Shaping a nanobody against a bacterial DNA transformation protein

How can a binder cover a patch of aromatic rings, methionines and isoleucines while also accommodating the lysines, arginines and exposed backbone around it? That is the problem posed by this site on a DNA transformation protein from Alphaproteobacteria.

Target sequence: MDEDLLLDLFSTLPAVRIKRMFGGQGIFSDDLMVAIVISGEIQMKVDEETRSAFEQAGCTQWAYLRKGRPVPMSFYSLPEEALDDMDEMALWAERAFQAAKRTAEKAPRKQRAKRKSARAEVIG

Starting nanobody (VHH): EVQLVESGGGLVQPGRSLTLSCAASGFTSPILAVGWYRQAPGKQRELVAAILGGVIKYADSVKGRFTISRDNAKNSIYLQMNSLRPEDTALYYCAAYDNARANDYWGQGTQVTVSS

Backbone model:
């Protein structure tokens, strides 16, 4: 997906960077992943506090089948109206950022700090 | 604690095959992505193959020759490398991204050398 478009969609978040990773595009704000693009679709970071907002908007949780069983991910599709309305996009981007921040607050501090600073130069 | 340990590298002749293995441990939630990267001397680290949320991706230079697979029962990730070429010579790294911890993890690498 075009990087200039992604930067515009997330422009209301602080310190946005796009990093190629594992064959997709990670969108990061303050070094936290707020969204990921895979196969041309934007997947927004979600947690328990924001999940109902995404579901009420008709968004779909990202999951894949593994031996016939779903493996749900903490990501939901972006609402279609957000692509056409930057004020709406800003609200959804903020929800994803807050979800990413809450998720990071639960992570072990030592591992998080070292690994985030080391990723800047991976091609892929 | 999270650990990734690669094995299976070595010296082989062009045209031969190798299988790389990566033993993964210490993850407490579904992993967003796993994959193999490689770095040749004087070059930047590049993606070889990845599984991102169930979607498999390959670098163009290895398509049709390399296959990534995952065995959840053994918590292992594999890279089958067929029809090896001298330009595949590199240090191969297993990598994973754990979105619940907002962090990536890397093994120490296993050397693959393809030479006559």
């Amino acid at each position: 997906m075009d990087e200039d478009l992604l930067l515009d969609l997330f422009s209301t978040l602080p310190a946005v960077r796009i990093k190629r990773m594992f064959g997709g595009q990670g969108i990061f704000s303050d070094d936290l992943m707020v969204a990921i693009v895979i196969s041309g679709e934007i997947q927004m970071k979600v947690d328990e506090e924001t999940r109902s907002a995404f579901e009420q908007a008709g968004c779909t949780q990202w999951a894949y089948l593994r031996k016939g069983r779903p493996v749900p991910m903490s990501f939901y599709s972006l609402p279609e109206e957000a692509l056409d309305d930057m004020d709406e996009m800003a609200l959804w981007a903020e929800r994803a950022f807050q979800a990413a921040k809450r998720t990071a607050e639960k992570a072990p501090r030592k591992q998080r700090a070292k690994r985030k600073s080391a990723r800047a130069e991976v091609i892929g | 604690e999270v650990q990734l340990v690669e094995s299976g590298g070595g010296l082989v002749q062009p045209g031969r095959s190798l299988t790389l293995s990566c033993a993964a441990s210490g993850f407490t939630s579904p992993i967003l992505a796993v994959g193999w990267y490689r770095q040749a001397p004087g070059k930047q680290r590049e993606l070889v193959a990845a599984i991102l949320g169930g979607v498999i991706k390959y670098a163009d230079s290895v398509k049709g020759r390399f296959t990534i697979s995952r065995d959840n029962a053994k918590n292992s990730i594999y890279l089958q490398m067929n029809s090896l070429r001298p330009e595949d010579t590199a240090l191969y790294y297993c990598a994973a991204y754990d979105n619940a911890r907002a962090n990536d993890y890397w093994g120490q690498g296993t050397q693959v050398t393809v030479s006559s």

All structures and outcomes here are predictions from a structural model, plausible but untested by experiment. Residues are numbered sequentially along each chain, not by an antibody scheme, and CDR1, CDR2 and CDR3 are the nanobody's binding loops. Every substitution is in the binder, and each trial is built on and compared with the running best, initially the starting design.

1. What happens with G53P in CDR2 and A100V in CDR3? The binder's Gly53 grazes target Trp62 and Tyr64, and its Ala100 just reaches target Thr103. The pair is expected to hurt severely and is dropped. The variant cannot be placed reliably on the target, so there are no new contacts to interpret, and neither substitution can be singled out.

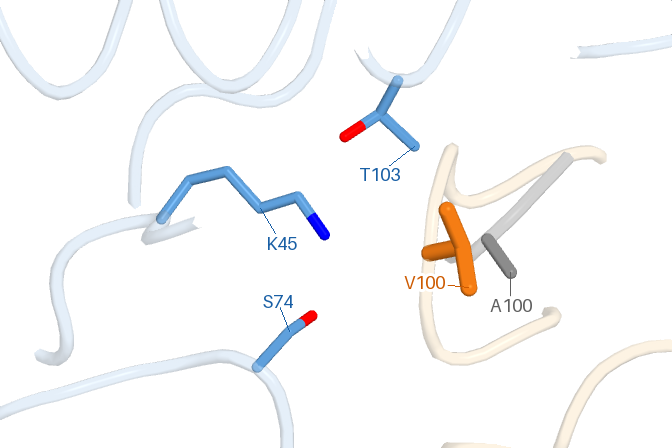
A100V, laid onto the earlier design's pose, with the old side chain gray, the new one orange and target Lys45, Ser74 and Thr103 blue. Throughout, dashed lines are the polar contacts of just the one model drawn; the discussion ignores those that don't recur across predictions.

2. What does G53L do by itself? Binder Gly53 has no side chain to offer the nearby target Trp62 and Tyr64. This substitution is expected to help, and the variant becomes the running best. Leu53 nestles among target Ile38, Trp62, Met73 and Phe75, and its backbone hydrogen-bonds to Trp62. Covering this hydrophobic cluster probably explains the gain.

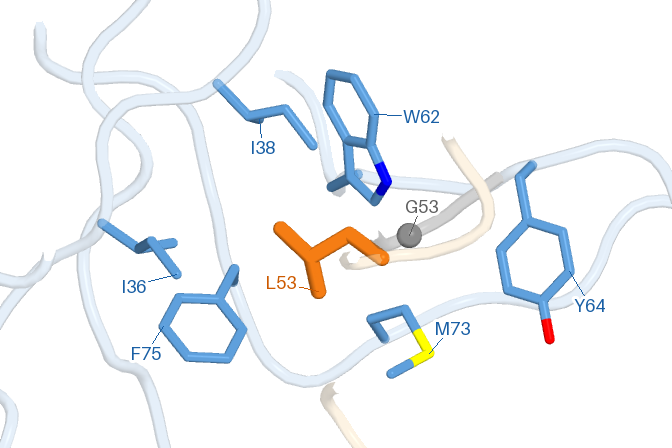
G53L with target Ile36, Ile38, Trp62, Tyr64, Met73 and Phe75.

3. How does T28L in CDR1 fare? Binder Thr28 has no lasting contact with the target. Little change is expected, and the running best stands. Leu28 meets target Pro108, while the binder's framework loses contacts with target Val122 and Ile123, so gain and loss may cancel.

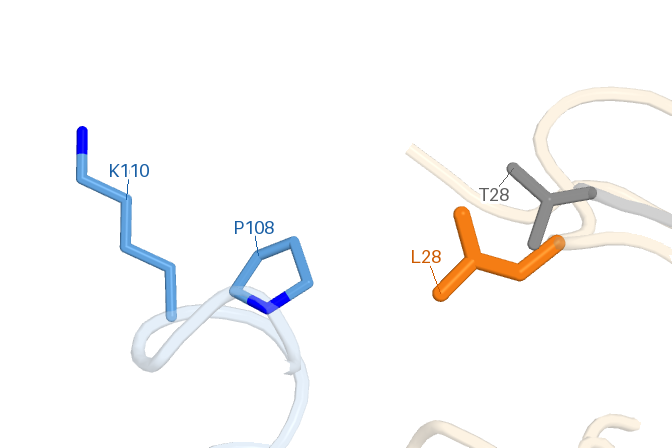
T28L with target Pro108 and Lys110.

4. What follows from L52F in CDR2? Binder Leu52 lies against target Phe22, in a loop, and Ile36 and Ile38, on a strand. The substitution is expected to hurt greatly and is not kept. The ring retains those partners and adds target Met21 and Gly24, but the binder shifts on the target. The space probably cannot take a phenylalanine without disturbing the fit elsewhere.

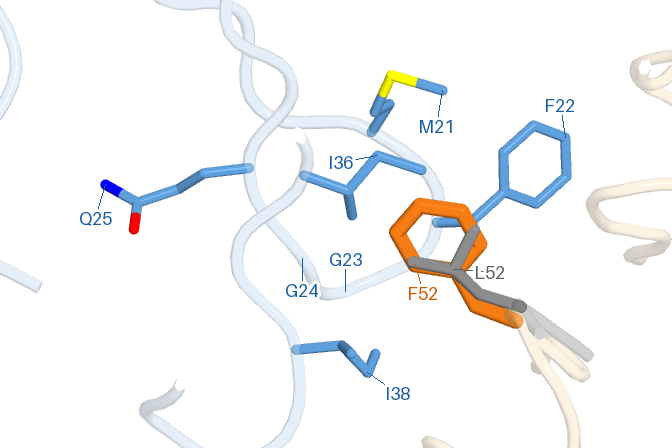
L52F with target Met21, Phe22, Gly24, Ile36 and Ile38.

5. What if L52F comes with R101Q and N103F in CDR3? Binder Leu52 touches target Phe22, Ile36 and Ile38, binder Arg101 rests on target Gln111, and binder Asn103 hydrogen-bonds to the backbone of target Lys114. The set is expected to hurt badly and is discarded. Phe52 again reaches target Met21 and Gly24, while both new CDR3 residues only skim the target. Given trial 4, L52F could account for the result by itself.

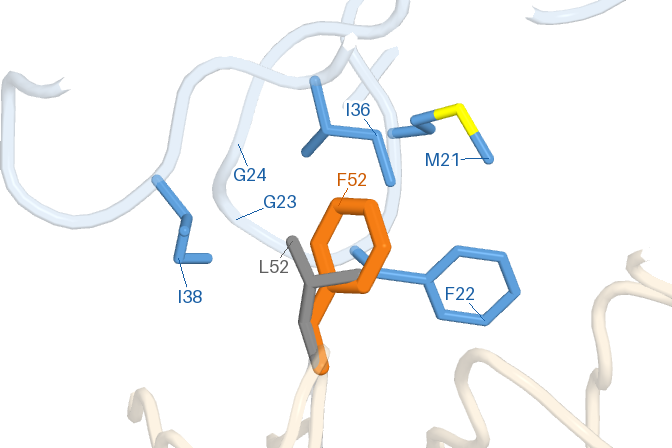
L52F in the combined variant, with target Met21, Phe22, Gly24, Ile36 and Ile38.

6. How does L53V compare? Binder Leu53 spans target Ile38, Trp62, Met73 and Phe75. Valine is expected to hurt considerably, so leucine stays. Val53 keeps the backbone hydrogen bond and most partners but misses target Phe75, and binder Leu52 loses target Ile38. The shorter, beta-branched side chain seems unable to fill the cluster.

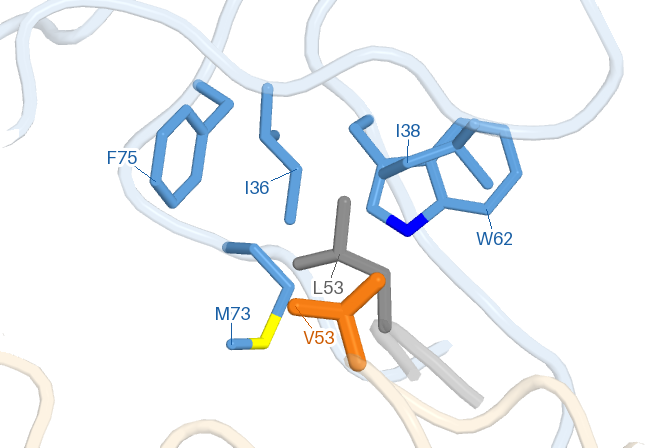
L53V with target Ile36, Ile38, Trp62, Met73 and Phe75.

7. What comes of L32Y in CDR1 with A50S and G54M in CDR2? Binder Leu32 contacts target Met33 and Phe75, binder Ala50 sits against target Phe22, and binder Gly54 brushes target Tyr64. Together the substitutions are expected to hurt sharply, and none is kept. Tyr32 trades target Met33 for Met73, Ser50 hydrogen-bonds to the target Phe22 backbone, and Met54 covers target Trp62, Tyr64 and Met73. Binder Leu47 parts from Phe22, suggesting disturbed packing, but the cause is not isolated.

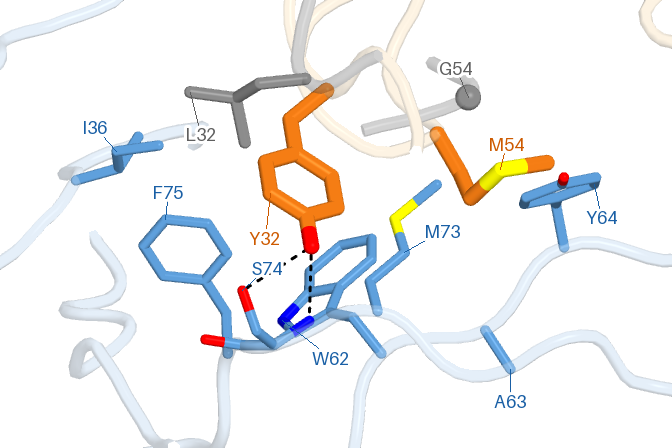
L32Y and G54M with target Trp62, Tyr64, Met73 and Phe75.

8. What do N99D and A102S do in CDR3? Binder Asn99 leans on target Phe75, and binder Ala102 lightly touches target Asp31 and Leu32. The pair is expected to help, and both enter the running best. Asp99 forms a salt bridge with target Lys45, and Ser102 settles against target Leu32. Pairing opposite charges is a plausible reason, although either substitution could contribute.

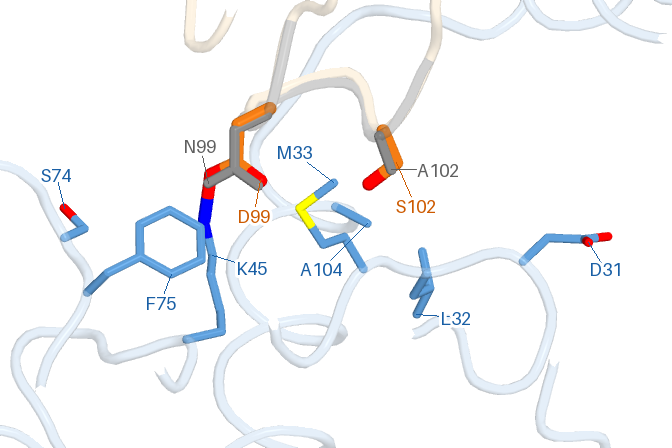
N99D and A102S with target Asp31, Leu32, Lys45 and Phe75.

9. What is the effect of G35Q, G54S and D99L, one in each loop? The binder's Gly35 and Gly54 graze target Phe22 and Tyr64 respectively, and its Asp99 pairs with target Lys45. This combination is expected to hurt severely and is set aside. No dependable bound arrangement emerges. Leucine cannot form the salt bridge and glutamine may crowd Phe22, but both explanations are conjecture.

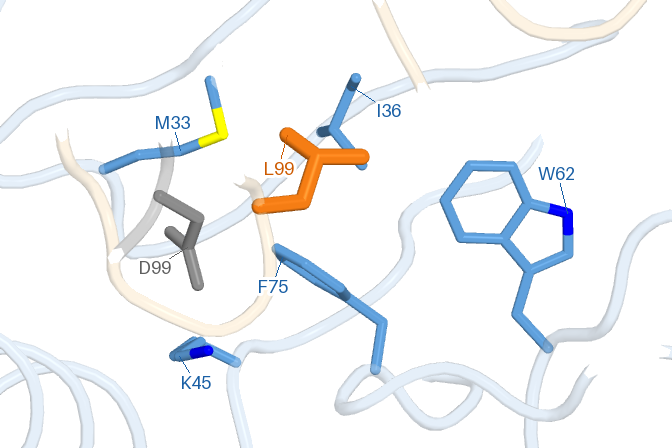
D99L with target Met33, Ile36, Lys45, Trp62 and Phe75.

10. Where does L53W lead? Binder Leu53 sits among target Ile38, Trp62, Met73 and Phe75. Tryptophan is expected to hurt a great deal, so the running best is unchanged. Trp53 preserves these contacts and adds target Ile36, while binder Leu32 moves from target Met33 to Met73. The contacts alone do not explain the drop, though so large a ring may fit only with strain.

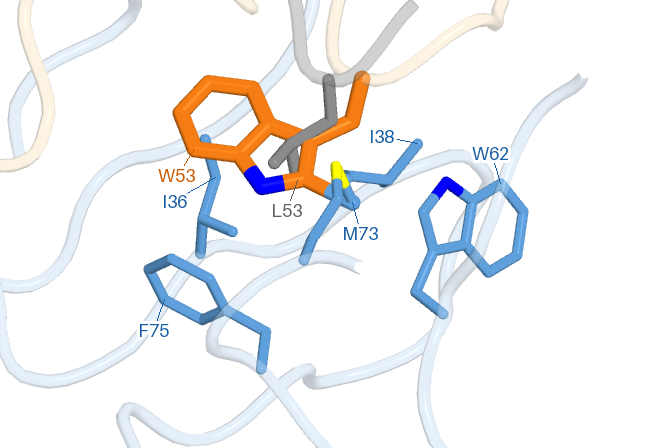
L53W with target Ile36, Ile38, Trp62, Met73 and Phe75.

11. How about A33G in CDR1 with S102N in CDR3? Binder Ala33 touches target Phe22, and binder Ser102 touches target Leu32. The pair is expected to make little difference and is not carried forward. Gly33 has only faint contact with Phe22, whereas Asn102 keeps its partner and hydrogen-bonds to the backbone of target Met33. The effects may offset each other, or both may be small.

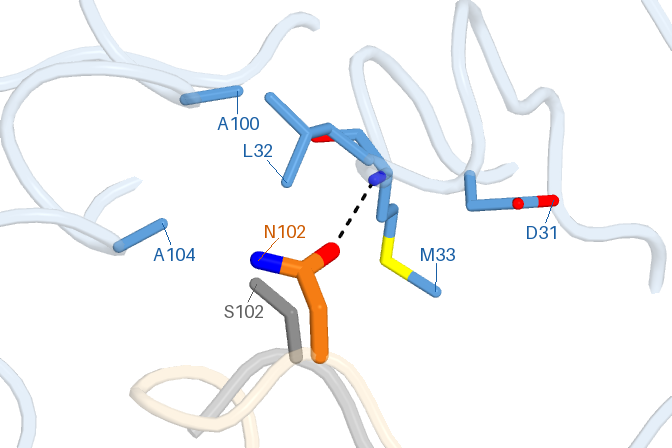
S102N with target Asp31, Leu32 and Met33.

12. What does Y105K bring to CDR3? Binder Tyr105 lies against target Arg115. The substitution is expected neither to help nor to hurt, and tyrosine remains. Lys105 finds no stable partner, which suggests that the contact with Arg115 contributes little.

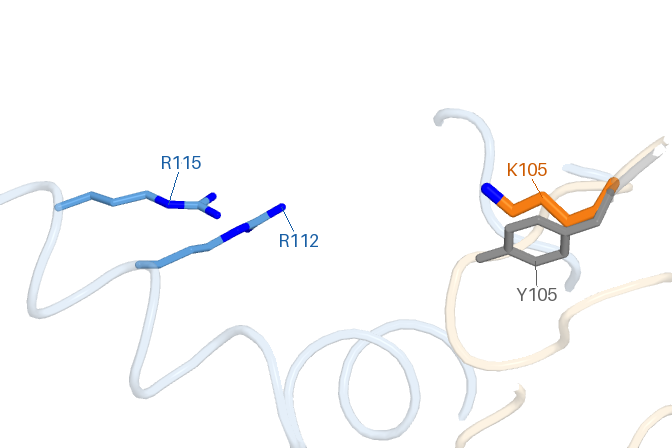
Y105K with target Arg112 and Arg115.

13. What happens when V34N and G35N in CDR1 join R101E in CDR3? Binder Val34 and Gly35 just reach target Phe22, and binder Arg101 skims target Ala107, Pro108 and Arg109. These substitutions are expected to hurt heavily and are dropped. Asn34 has no steady partner, Asn35 presses on Phe22, and Glu101 meets target Gln111 and Arg112. The binder shifts, and its Tyr37 loses a hydrogen bond to the Phe22 backbone, possibly through crowding at position 35.

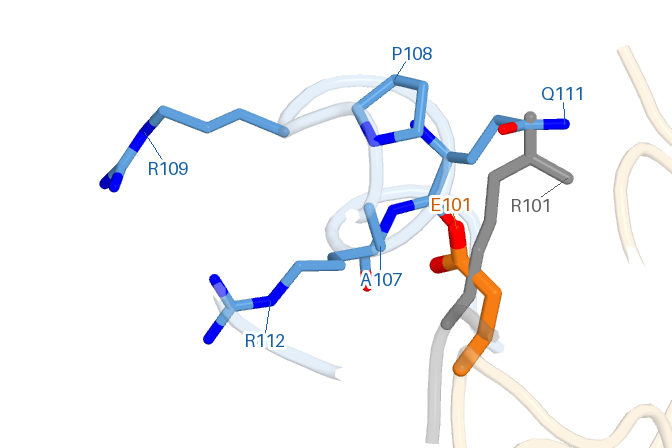
R101E with target Ala107, Pro108, Arg109, Gln111 and Arg112.

14. How does the design respond to Y105I? Here an aliphatic side chain replaces the binder ring resting on target Arg115. No appreciable change is expected, and the running best holds. Ile105 merely brushes target Gln111. Together with trial 12, this suggests a tolerant position at the edge of the interface.

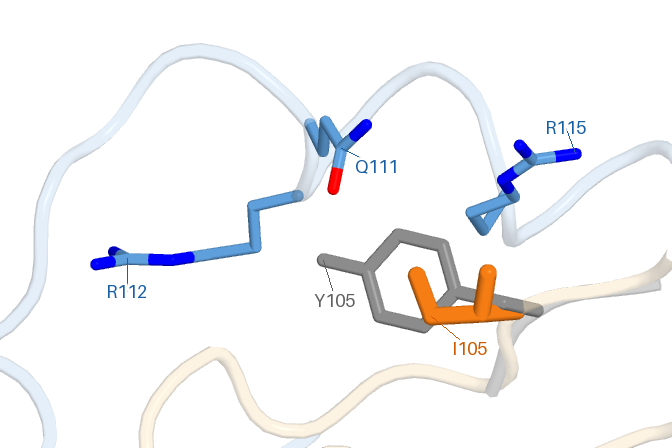
Y105I with target Gln111, Arg112 and Arg115.

15. What results from G35L in CDR1 and K57Y in CDR2? Binder Gly35 lies just within reach of target Phe22, and binder Lys57 contacts target Gly23. The pair is expected to hurt greatly and is not adopted. Tyr57 keeps Gly23 and Leu35 grazes target Met21, but the binder moves, and its Tyr37 loses both packing and hydrogen bonding with Phe22. The resemblance to trial 13 points toward bulk at position 35, without proving it.

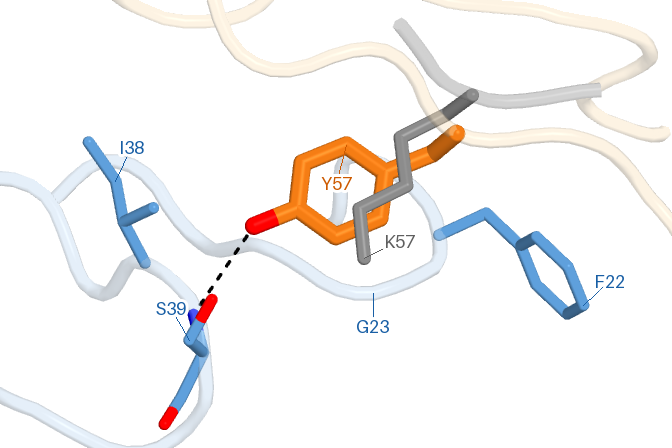
K57Y with target Phe22, Gly23, Ile38 and Ser39.

16. What about L52N and V55H in CDR2 with N103W in CDR3? Binder Leu52 contacts target Phe22, Ile36 and Ile38, binder Val55 contacts target Ile38 and Trp62, and binder Asn103 brushes target Ala113 and Arg119. The set is expected to hurt badly and is left behind. Asn52 hydrogen-bonds to the Phe22 backbone but loses Ile36, His55 loses Trp62, and Trp103 lies along target Gln111, Arg112 and Arg115. The new contacts probably cannot make up for placing polar groups on the hydrophobic patch.

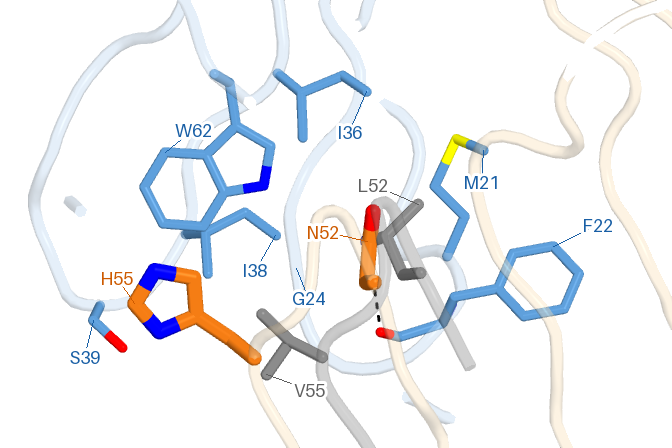
L52N and V55H with target Phe22, Ile36, Ile38 and Trp62.

17. How do Y97L, N103R and D104Q affect CDR3? Binder Tyr97 touches target Met21, Phe22, Phe28 and Met33, binder Asn103 grazes target Ala113 and Arg119, and binder Asp104 forms salt bridges with target Lys19 and Arg119. The combination is expected to help and becomes the running best. Leu97 keeps all of tyrosine's partners except Phe28, Arg103 has no persistent contact, and Gln104 gives up the salt bridges and rests on Phe22. A better fit around that ring may be responsible, but no single substitution can take the credit.

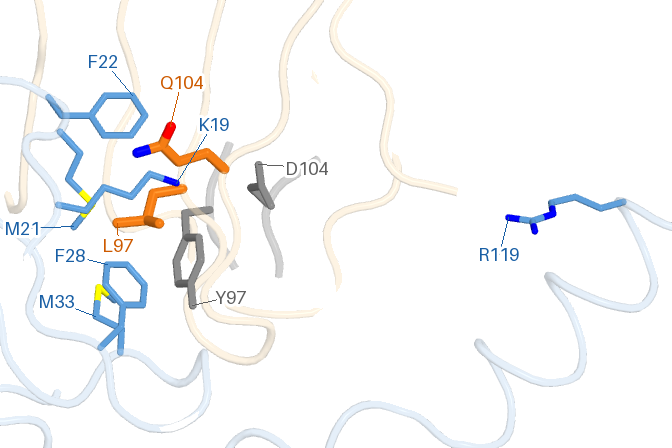
Y97L and D104Q with target Lys19, Met21, Phe22, Phe28, Met33 and Arg119.

18. What do G35T in CDR1 and L52V in CDR2 produce? Binder Gly35 scarcely meets target Phe22, while binder Leu52 lies across target Phe22, Ile36 and Ile38. The pair is expected to hurt severely and is not kept. Thr35 presses against Phe22 as binder Tyr37 and Ala95 lose their packing on it, and Val52 falls short of Ile36. Crowding at one position, lost reach at the other, or both could be responsible.

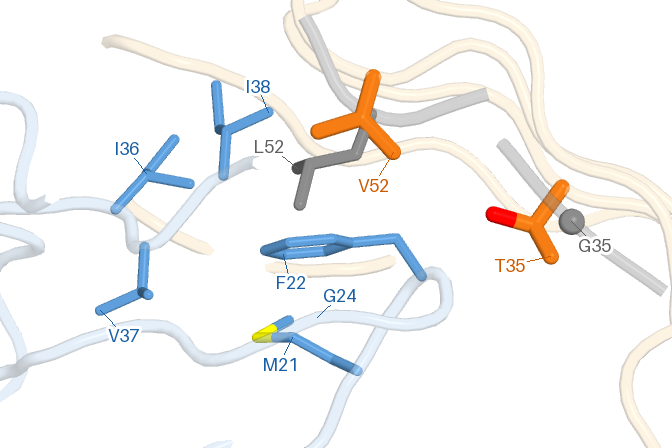
L52V and G35T with target Met21, Phe22, Ile36 and Ile38.

The overall best is the variant from trial 17, carrying G53L, Y97L, N99D, A102S, N103R and D104Q. It is predicted to be far better than the start, and its interface is modelled with confidence.

Final sequence: EVQLVESGGGLVQPGRSLTLSCAASGFTSPILAVGWYRQAPGKQRELVAAILLGVIKYADSVKGRFTISRDNAKNSIYLQMNSLRPEDTALYYCAALDDARSRQYWGQGTQVTVSS

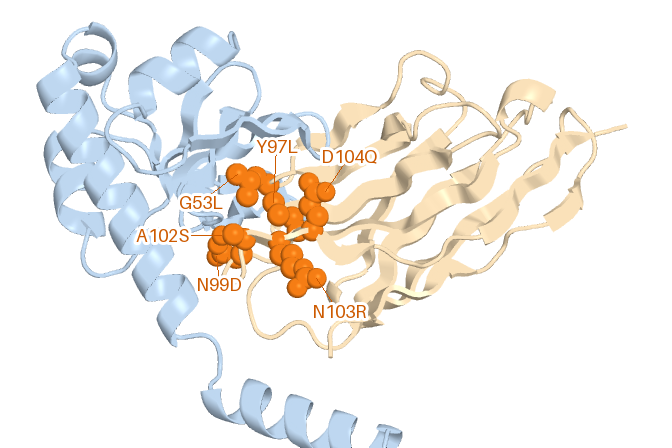
The whole final complex, with the target pale blue, the binder pale orange and side chains that differ from the start as orange spheres.

What, then, does this target want from a binder? The predictions favor a close-fitting cradle for target Phe22, formed by binder Ala33, Tyr37, Leu47, Ala50, Leu52, Ala95, Leu97 and Gln104, with framework Tyr37 also hydrogen-bonding to the target backbone. They favor leucine at binder positions 52 and 53, which together with Val55 cover target Ile36, Ile38, Trp62, Met73 and Phe75. In CDR3 they favor, as a pair, an acidic Asp99 facing target Lys45 and a small polar Ser102 beside target Leu32 and Met33. Binder positions 28 and 105 appear more tolerant.

The predictions disfavor phenylalanine at binder position 52 and either valine or tryptophan at 53, so size and shape appear to matter even among hydrophobic side chains. Polar residues at 52 and 55 also look risky, as does replacing Gly35, though these were only tried alongside other substitutions. Above all, the predictions argue against adding contacts at the expense of the fit around target Phe22 and the neighbouring hydrophobic cluster.